The binder covers a mostly helical patch on a DUF2272 domain-containing protein from Hyphomicrobiales, where methionine, alanine and leucine side chains lie beside charged ones. All structures and binding effects here are model predictions, and experiments might show otherwise.

Target sequence: MKANIFAARVVLALALSHSPLAAEPAYDMGILRAMVNDLDHHDPYMRLNGAVAACLAGEGDQYLTTSWFEDHGWKPRVDADMGIVEMRKPGADNMFAWVAEDGSSCRVWSEEIGTAAVKTLLKDLMLAARIRAEKSTGENGCSGLTLVAGNVGYSVEITSSGNDPVCNAADNSAVHFIRAEG

Starting binder, 65 residues: NKYRAVIVYFKEEDTYLIIFYELDEDDDIIDEELYEANPEDAKKIIDDYVKSVGAPVSFQIFRLN

Predicted starting complex, target first:
């Protein structure tokens, strides 16, 4: 065969993509914004997809993030002592979100969807929105990602729910998006 | 290698966005093919892809508005 020599992807390609205009935020944000409609979904897996999409579509802004949830019937509760707005959908108390008042984080809790399912959900959401992510390890030593959605970088970690999180749970989870730079 | 098709259906536009991924065992992307099609063409595109790879393809669909 006449040689098809595919040079390895090199540092040169990364240098060329460091242009401030290299990101394609409009396309991945369009898919994410459409996925926010799943906040109304009766299936808890799809509703979790909607909540994760709302966190990312919020672009690190507390008011935009909570407005996505509110536009789909989730109700806010401000907890000034913890510096968060808690978002809950009436009639679906097994899932809620905490949005930091300063926009630094968005966390989605599920008391019925396990960590393996959330890992699959995040992977599929990233693939659908064409968001590139790098594997990482989160603050609790659990599976995580680093990614950029729109113009905002995030560290993401998946754990069990509850006060003493562990990395794997069959029927509960938490997804924690932390904005990389504030 | 794994093959995963991610399908996004936009109900208001009656349009499919189809993304075929080839992934390694660590789920890193090896290849990506993107198509936009009406329902009839989408079926053909998916059937042709599955036939061409000759291996199992797993699917995820998002039905959006």
């Amino acid at each position: 065969m006449k040689a098809n020599i595919f040079a390895a992807r090199v540092v040169l390609a990364l240098a060329l993509s460091h242009s401030p205009l290299a990101a394609e935020p409009a396309y991945d944000m369009g898919i994410l914004r459409a996925m926010v409609n799943d906040l109304d979904h009766h299936d808890p897996y799809m509703r979790l997809n909607g909540a994760v999409a709302a966190c990312l579509a919020g672009e690190g802004d507390q008011y935009l993030t909570t407005s996505w949830f509110e536009d789909h019937g989730w109700k806010p509760r401000v907890d000034a002592d913890m510096g968060i707005v808690e978002m809950r959908k009436p009639g679906a108390d097994n899932m809620f979100a905490w949005v930091a008042e300063d926009g630094s984080s968005c966390r989605v809790w599920s008391e019925e969807i396990g960590t393996a399912a959330v890992k699959t959900l995040l992977k599929d959401l990233m693939l659908a929105a064409r968001i590139r992510a790098e594997k990482s390890t989160g603050e609790n030593g659990c599976s995580g990602l680093t990614l950029v959605a729109g113009n905002v970088g995030y560290s993401v970690e998946i754990t069990s729910s509850g006060n003493d999180p562990v990395c794997n749970a069959a029927d509960n989870s938490a997804v924690h998006f932390i904005r990389a730079e504030g | 290698n794994k093959y995963r098709a991610v399908i996004v259906y936009f109900k208001e536009e009656d349009t499919y966005l189809i993304i075929f991924y080839e992934l390694d065992e660590d789920d890193d992307i090896i290849d990506e093919e993107l198509y936009e099609a009406n329902p009839e063409d989408a079926k053909k595109i998916i059937d042709d892809y599955v036939k061409s790879v000759g291996a199992p393809v797993s699917f995820q669909i998002f039905r959006l508005n």

The binder meets this patch with its strands and a loop. Each mutant is built on the incumbent, the best design so far, and compared with it.

## Mutant 1: E32V

Binder E32, on strand 3, forms salt bridges with target R130 and R132. Predicted effect on affinity, E32V: beneficial. The mutant becomes the incumbent.

V32 packs against target L127. The pose shifts, bringing binder R4 against target T120 and D124, while binder V6 leaves L127 and A128 for D124. Exposed salt bridges compete with water, so a nonpolar contact and the new seating may be worth more.

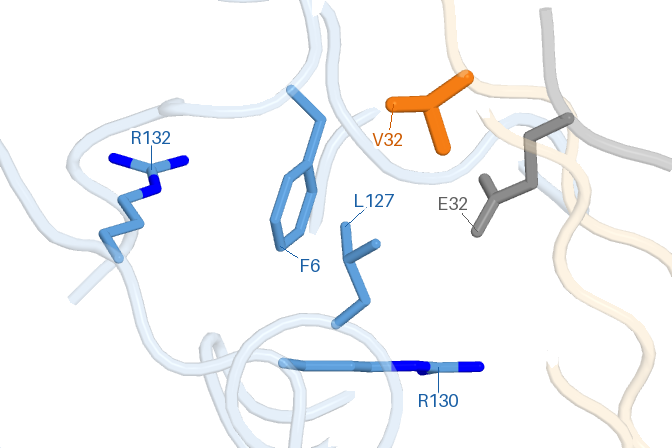
E32V near target F6, L127, R130 and R132, with the old side chain gray, the new one orange and target residues blue. Dashes in these pictures mark polar contacts in a single prediction; the description keeps to bonds found in a majority of the models.

## Mutant 2: L23M, I29V, Q60N

Binder L23 and I29 rest on target K123, and Q60 on target D124. Our model suggests that these swaps hinder recognition of the target, so the incumbent stays.

M23 and V29 still touch K123, and N60 hydrogen-bonds to D124 in a shifted pose. The shorter side chains at 29 and 60 may pack less fully, but no single swap can be blamed.

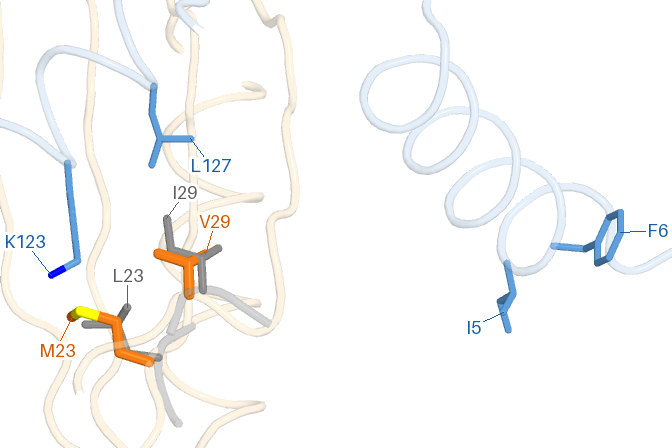
I29V and L23M with target I5, F6, K123 and L127.

## Mutant 3: R4Y, D28E, Q60R

Binder R4 packs on target T120 and D124 and forms a salt bridge with the latter. Binder D28 pairs with target K135, and Q60 lies against D124. Predicted engagement of the target by this variant wanes, and it is dropped.

In a different pose, Y4 hydrogen-bonds to K123 and touches L127, R60 takes over the pairing with D124, and E28 has no steady partner. The new contacts apparently fail to repay the lost ones.

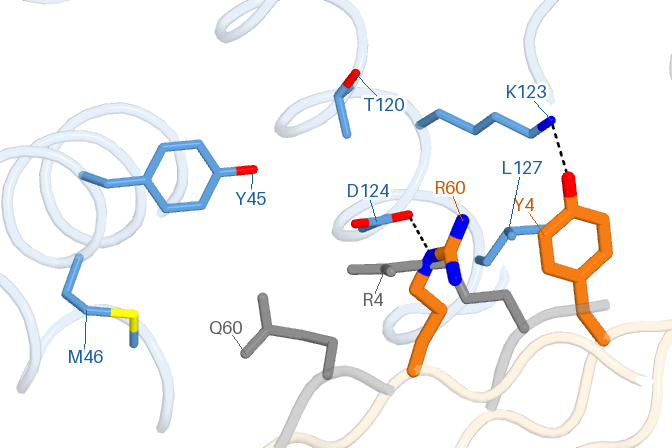
R4Y and Q60R with target Y45, M46, T120, K123, D124 and L127.

## Mutant 4: L23F

Binder L23, on strand 2, packs against target K123. After L23F, the binder is predicted to hold the target far more loosely than the incumbent does.

F23 only grazes K123 and L127. As the pose shifts, binder V8 reaches target A128, but Y21 and I29 lose K123 and V32 loses L127. The rigid ring probably fits poorly and unseats its neighbours.

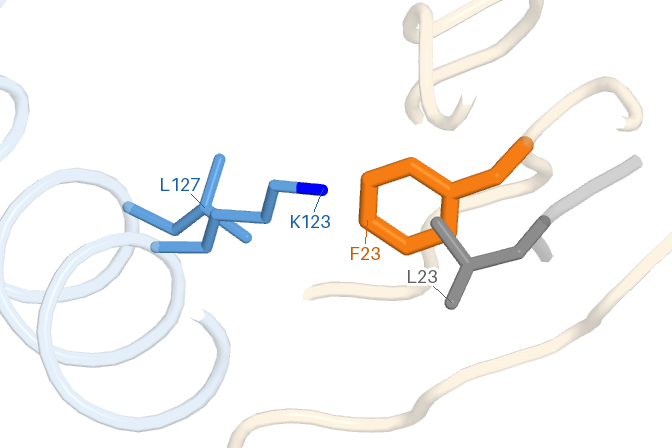
L23F beside target K123 and L127.

## Mutant 5: F62Y

Binder F62, on strand 4, lies among target M35, M46, N49, D124 and A128. Predicted effect on affinity, F62Y: beneficial. The swap carries forward alongside V32.

Y62 keeps these contacts except N49, and a shift lets binder D27 make a backbone hydrogen bond with target K123. Tyrosine preserves the ring and adds a hydroxyl, which may suit a site that mixes nonpolar and polar groups.

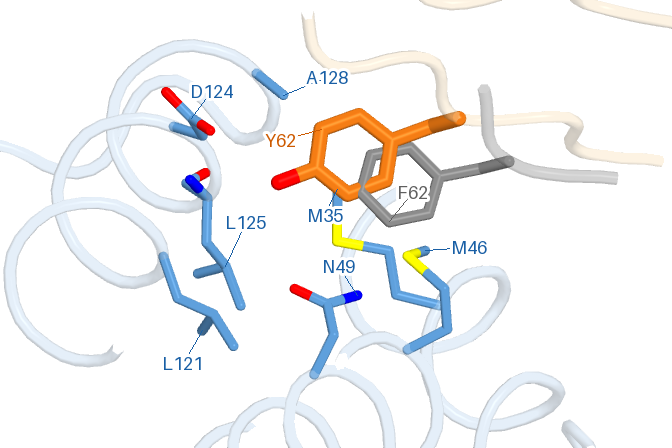
F62Y among target M35, M46, N49, L121, D124, L125 and A128.

## Mutant 6: E36H

Binder E36, on strand 3, only brushes target F6. Our model suggests that E36H severely hinders recognition of the target, and the incumbent stands.

No reliable pose emerges. The lost negative charge may matter, but so faint a contact does not explain so large an effect.

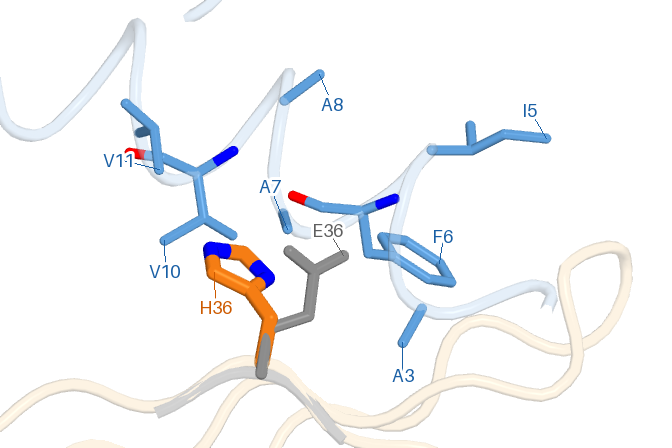
E36H laid onto the earlier pose, near target I5, F6, A7 and V10.

## Mutant 7: F10D, D31N, D47S

Binder F10 packs on target F6, while binder D31 and D47 have no lasting target contact. Computed engagement of the target by this variant wanes sharply, and the swaps are discarded.

None of the new side chains finds a steady partner. In the shifted pose, binder V8 meets target I31, but R4 loses its packing on T120 and D124. Replacing an interface ring with a charge is a plausible cause, though the other swaps may contribute.

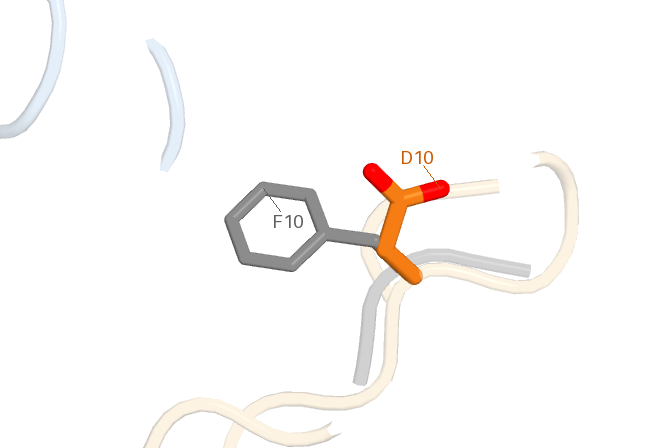
F10D with the old binder laid onto the new pose and no target residue close enough to draw.

## Mutant 8: R4P

Binder R4, on strand 1, lies against target T120 and pairs with D124. After R4P, the modelled hold on the target is far looser than the incumbent's.

The mutant has no dependable placement. Proline cannot form the salt bridge, and its missing backbone NH may also disturb the strand.

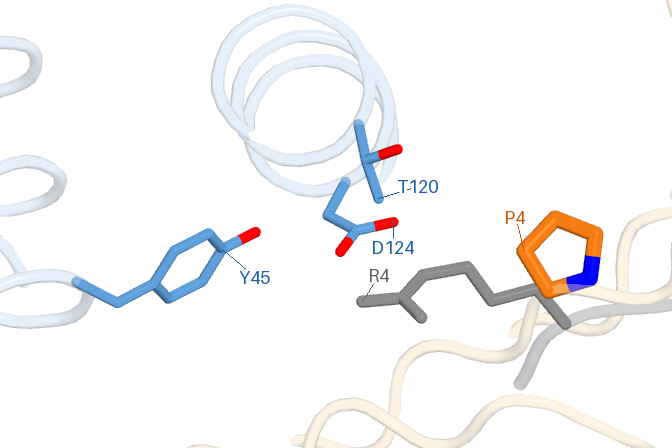
R4P laid onto the earlier pose, beside target Y45, T120 and D124.

## Mutant 9: R4Y

Tyrosine now replaces binder R4, the partner of target T120 and D124, with no accompanying swaps. Predicted effect on affinity, R4Y: strongly detrimental. R4 stays.

Y4 scarcely reaches D124. The pose shifts, and binder V6, I19 and Y21 lose their packing on target D124, L127 and K123 respectively. Tyrosine, unlike proline, suits a strand, so the likelier common problem is losing arginine's reach and charge.

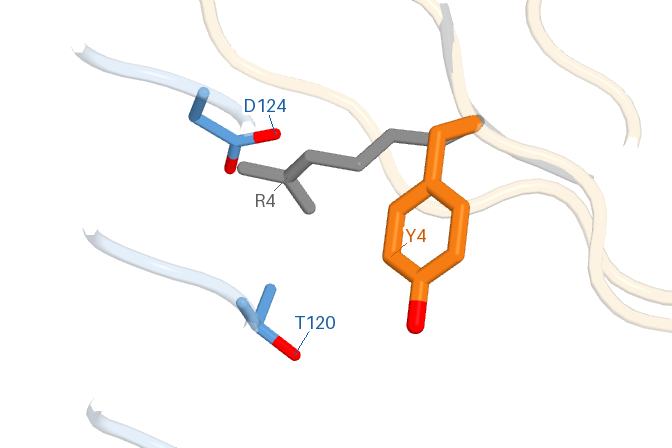
R4Y near target T120 and D124, with the old binder laid onto the new pose.

## Mutant 10: D27E, E36D, I61V

Binder D27 makes a backbone hydrogen bond with target K123, while E36 grazes target F6 and I61 grazes target M46. Our model suggests that these swaps enhance recognition of the target. All three enter the incumbent.

E27 keeps the hydrogen bond, D36 lightly touches target R130, and V61 still skims M46. Position 36 stays acidic, which it did not with histidine. The pose shifts, but the contacts neither explain the gain nor single out a swap.

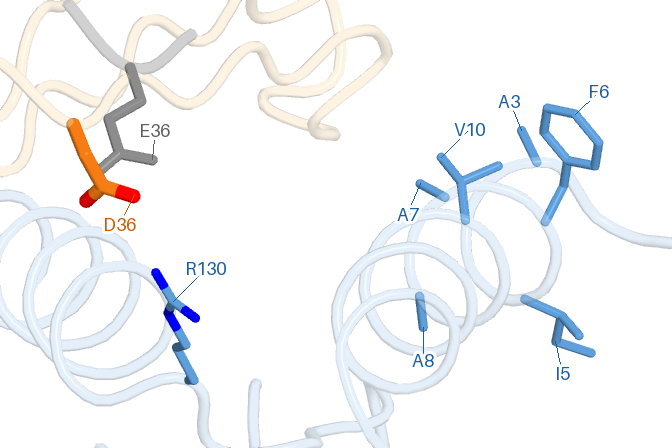
E36D with target I5, F6, A7, V10 and R130.

## Mutant 11: R4K, L17F, L34W

Binder R4 holds target T120 and D124. Binder L17 lightly touches target I31, A128 and R130, and binder L34 brushes R130. Predicted engagement of the target by this variant falls steeply, leaving the incumbent in place.

No trustworthy pose is found. Lysine keeps the charge but lacks arginine's broad hydrogen-bonding group, and the new rings may crowd the interface. These possible causes cannot be separated.

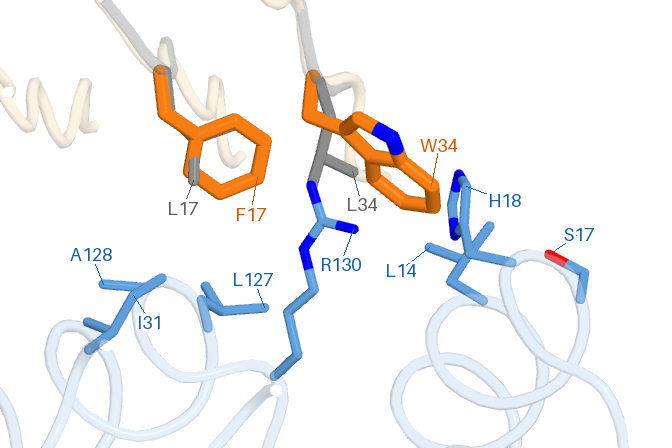
L34W and L17F laid onto the earlier pose, near target H18, I31, L127, A128 and R130.

## Mutant 12: I19D

Binder I19, on strand 2, packs against target L127 and A128. After I19D, the binder is expected to hold the target more loosely than the incumbent does.

In a shifted pose, D19 keeps L127, loses A128 and forms a salt bridge with target R130. A carboxylate is costly to strip of water, so nonpolar packing seems more valuable here, as at position 32.

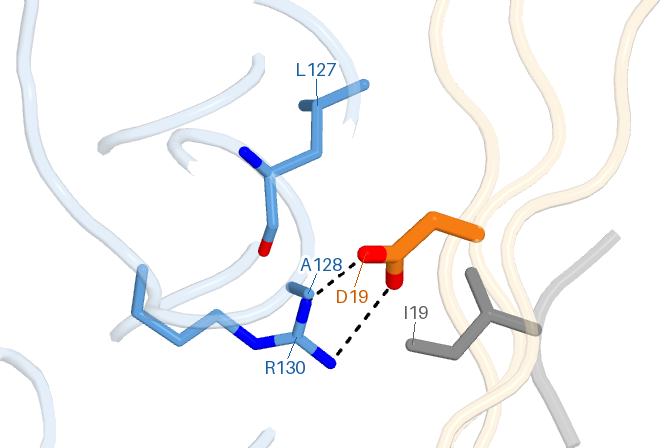
I19D with target L127, A128 and R130.

## Mutant 13: L34M

Binder L34, on strand 3, makes only slight contact with target R130. Predicted effect on affinity, L34M: essentially none. The incumbent keeps its leucine.

The pose shifts, and M34 skims target A8, R9 and L127. This peripheral position probably accepts a flexible side chain of similar size because neither residue packs firmly on the target.

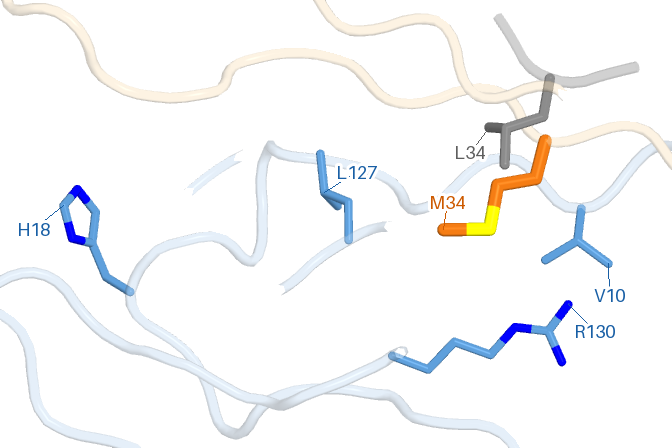
L34M near target V10, H18, L127 and R130.

## Mutant 14: I29V, V32E, L64F

Binder I29 rests on target K123, V32 on target L127, and L64 on target A34 and M35. Our model suggests that these swaps hinder recognition of the target, and none is kept.

The binder adopts another pose, with V29 against target R132 and E32 again paired with R130 and R132. F64 retains the leucine's partners. The result agrees with the earlier preference for valine at 32, although the other swaps may share the cost.

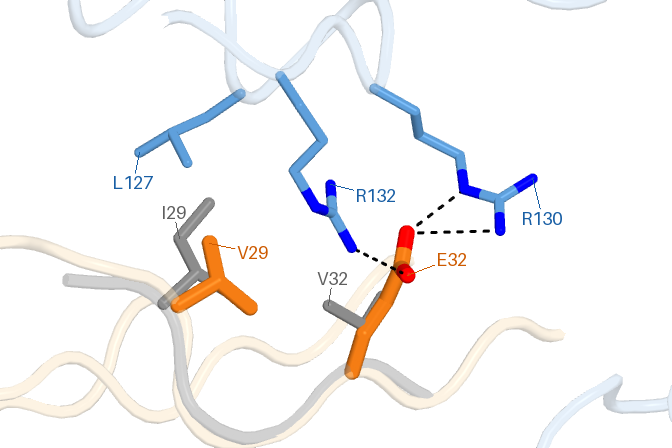
V32E and I29V near target L127, R130 and R132, with the old binder laid onto the new pose.

## Mutant 15: V6W

Binder V6, on strand 1, packs against target D124. Modelled engagement of the target by the V6W variant weakens greatly, and the swap is rejected.

No credible pose remains. Tryptophan is probably too large for the space between this strand and the target helix.

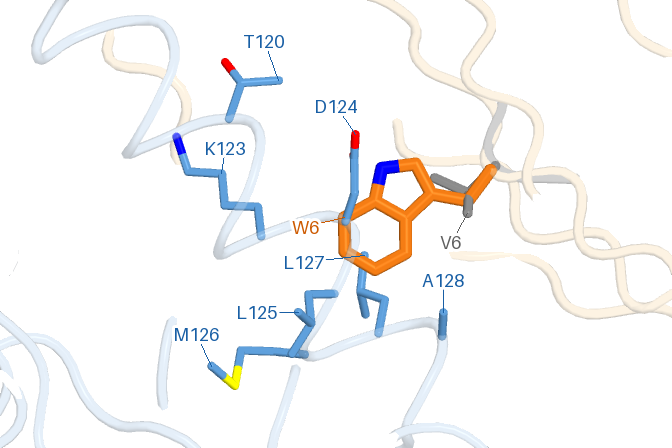
V6W laid onto the earlier pose, against target T120, K123, D124, L127 and A128.

## What the target wants

The best design is mutant 10, which carries D27E, E32V, E36D, I61V and F62Y and is predicted to bind far better than the start.

Final binder: NKYRAVIVYFKEEDTYLIIFYELDEDEDIIDVELYDANPEDAKKIIDDYVKSVGAPVSFQVYRLN

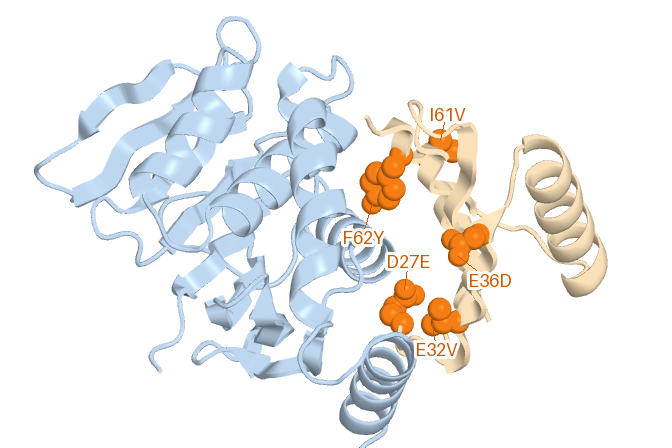
The final complex, with the target pale blue, the binder pale orange and side chains that differ from the start as orange spheres.

The predictions favor a binder centred on the target helix bearing K123, D124, L127 and A128. Target D124 takes a salt bridge from binder R4, a hydrogen bond from Y21, and packing from V6 and Q60. Arginine is preferred at 4, and a small side chain at 6. Aliphatic residues suit 19 and 32, against target L127, and 23 and 29, against K123.

Tyrosine is favored at binder 62, where in the final model it packs on target M35, M46, D124 and A128 and hydrogen-bonds to the L125 backbone. Around this centre, binder L64 covers target A34 and M35, F10 covers target I31, and D28 pairs with target K135, though none of these was changed alone.

The predictions argue against large rings at binder 6 and 23, histidine at 36, replacing R4, and giving up nonpolar packing at 19 or 32 for salt bridges to the target's arginines.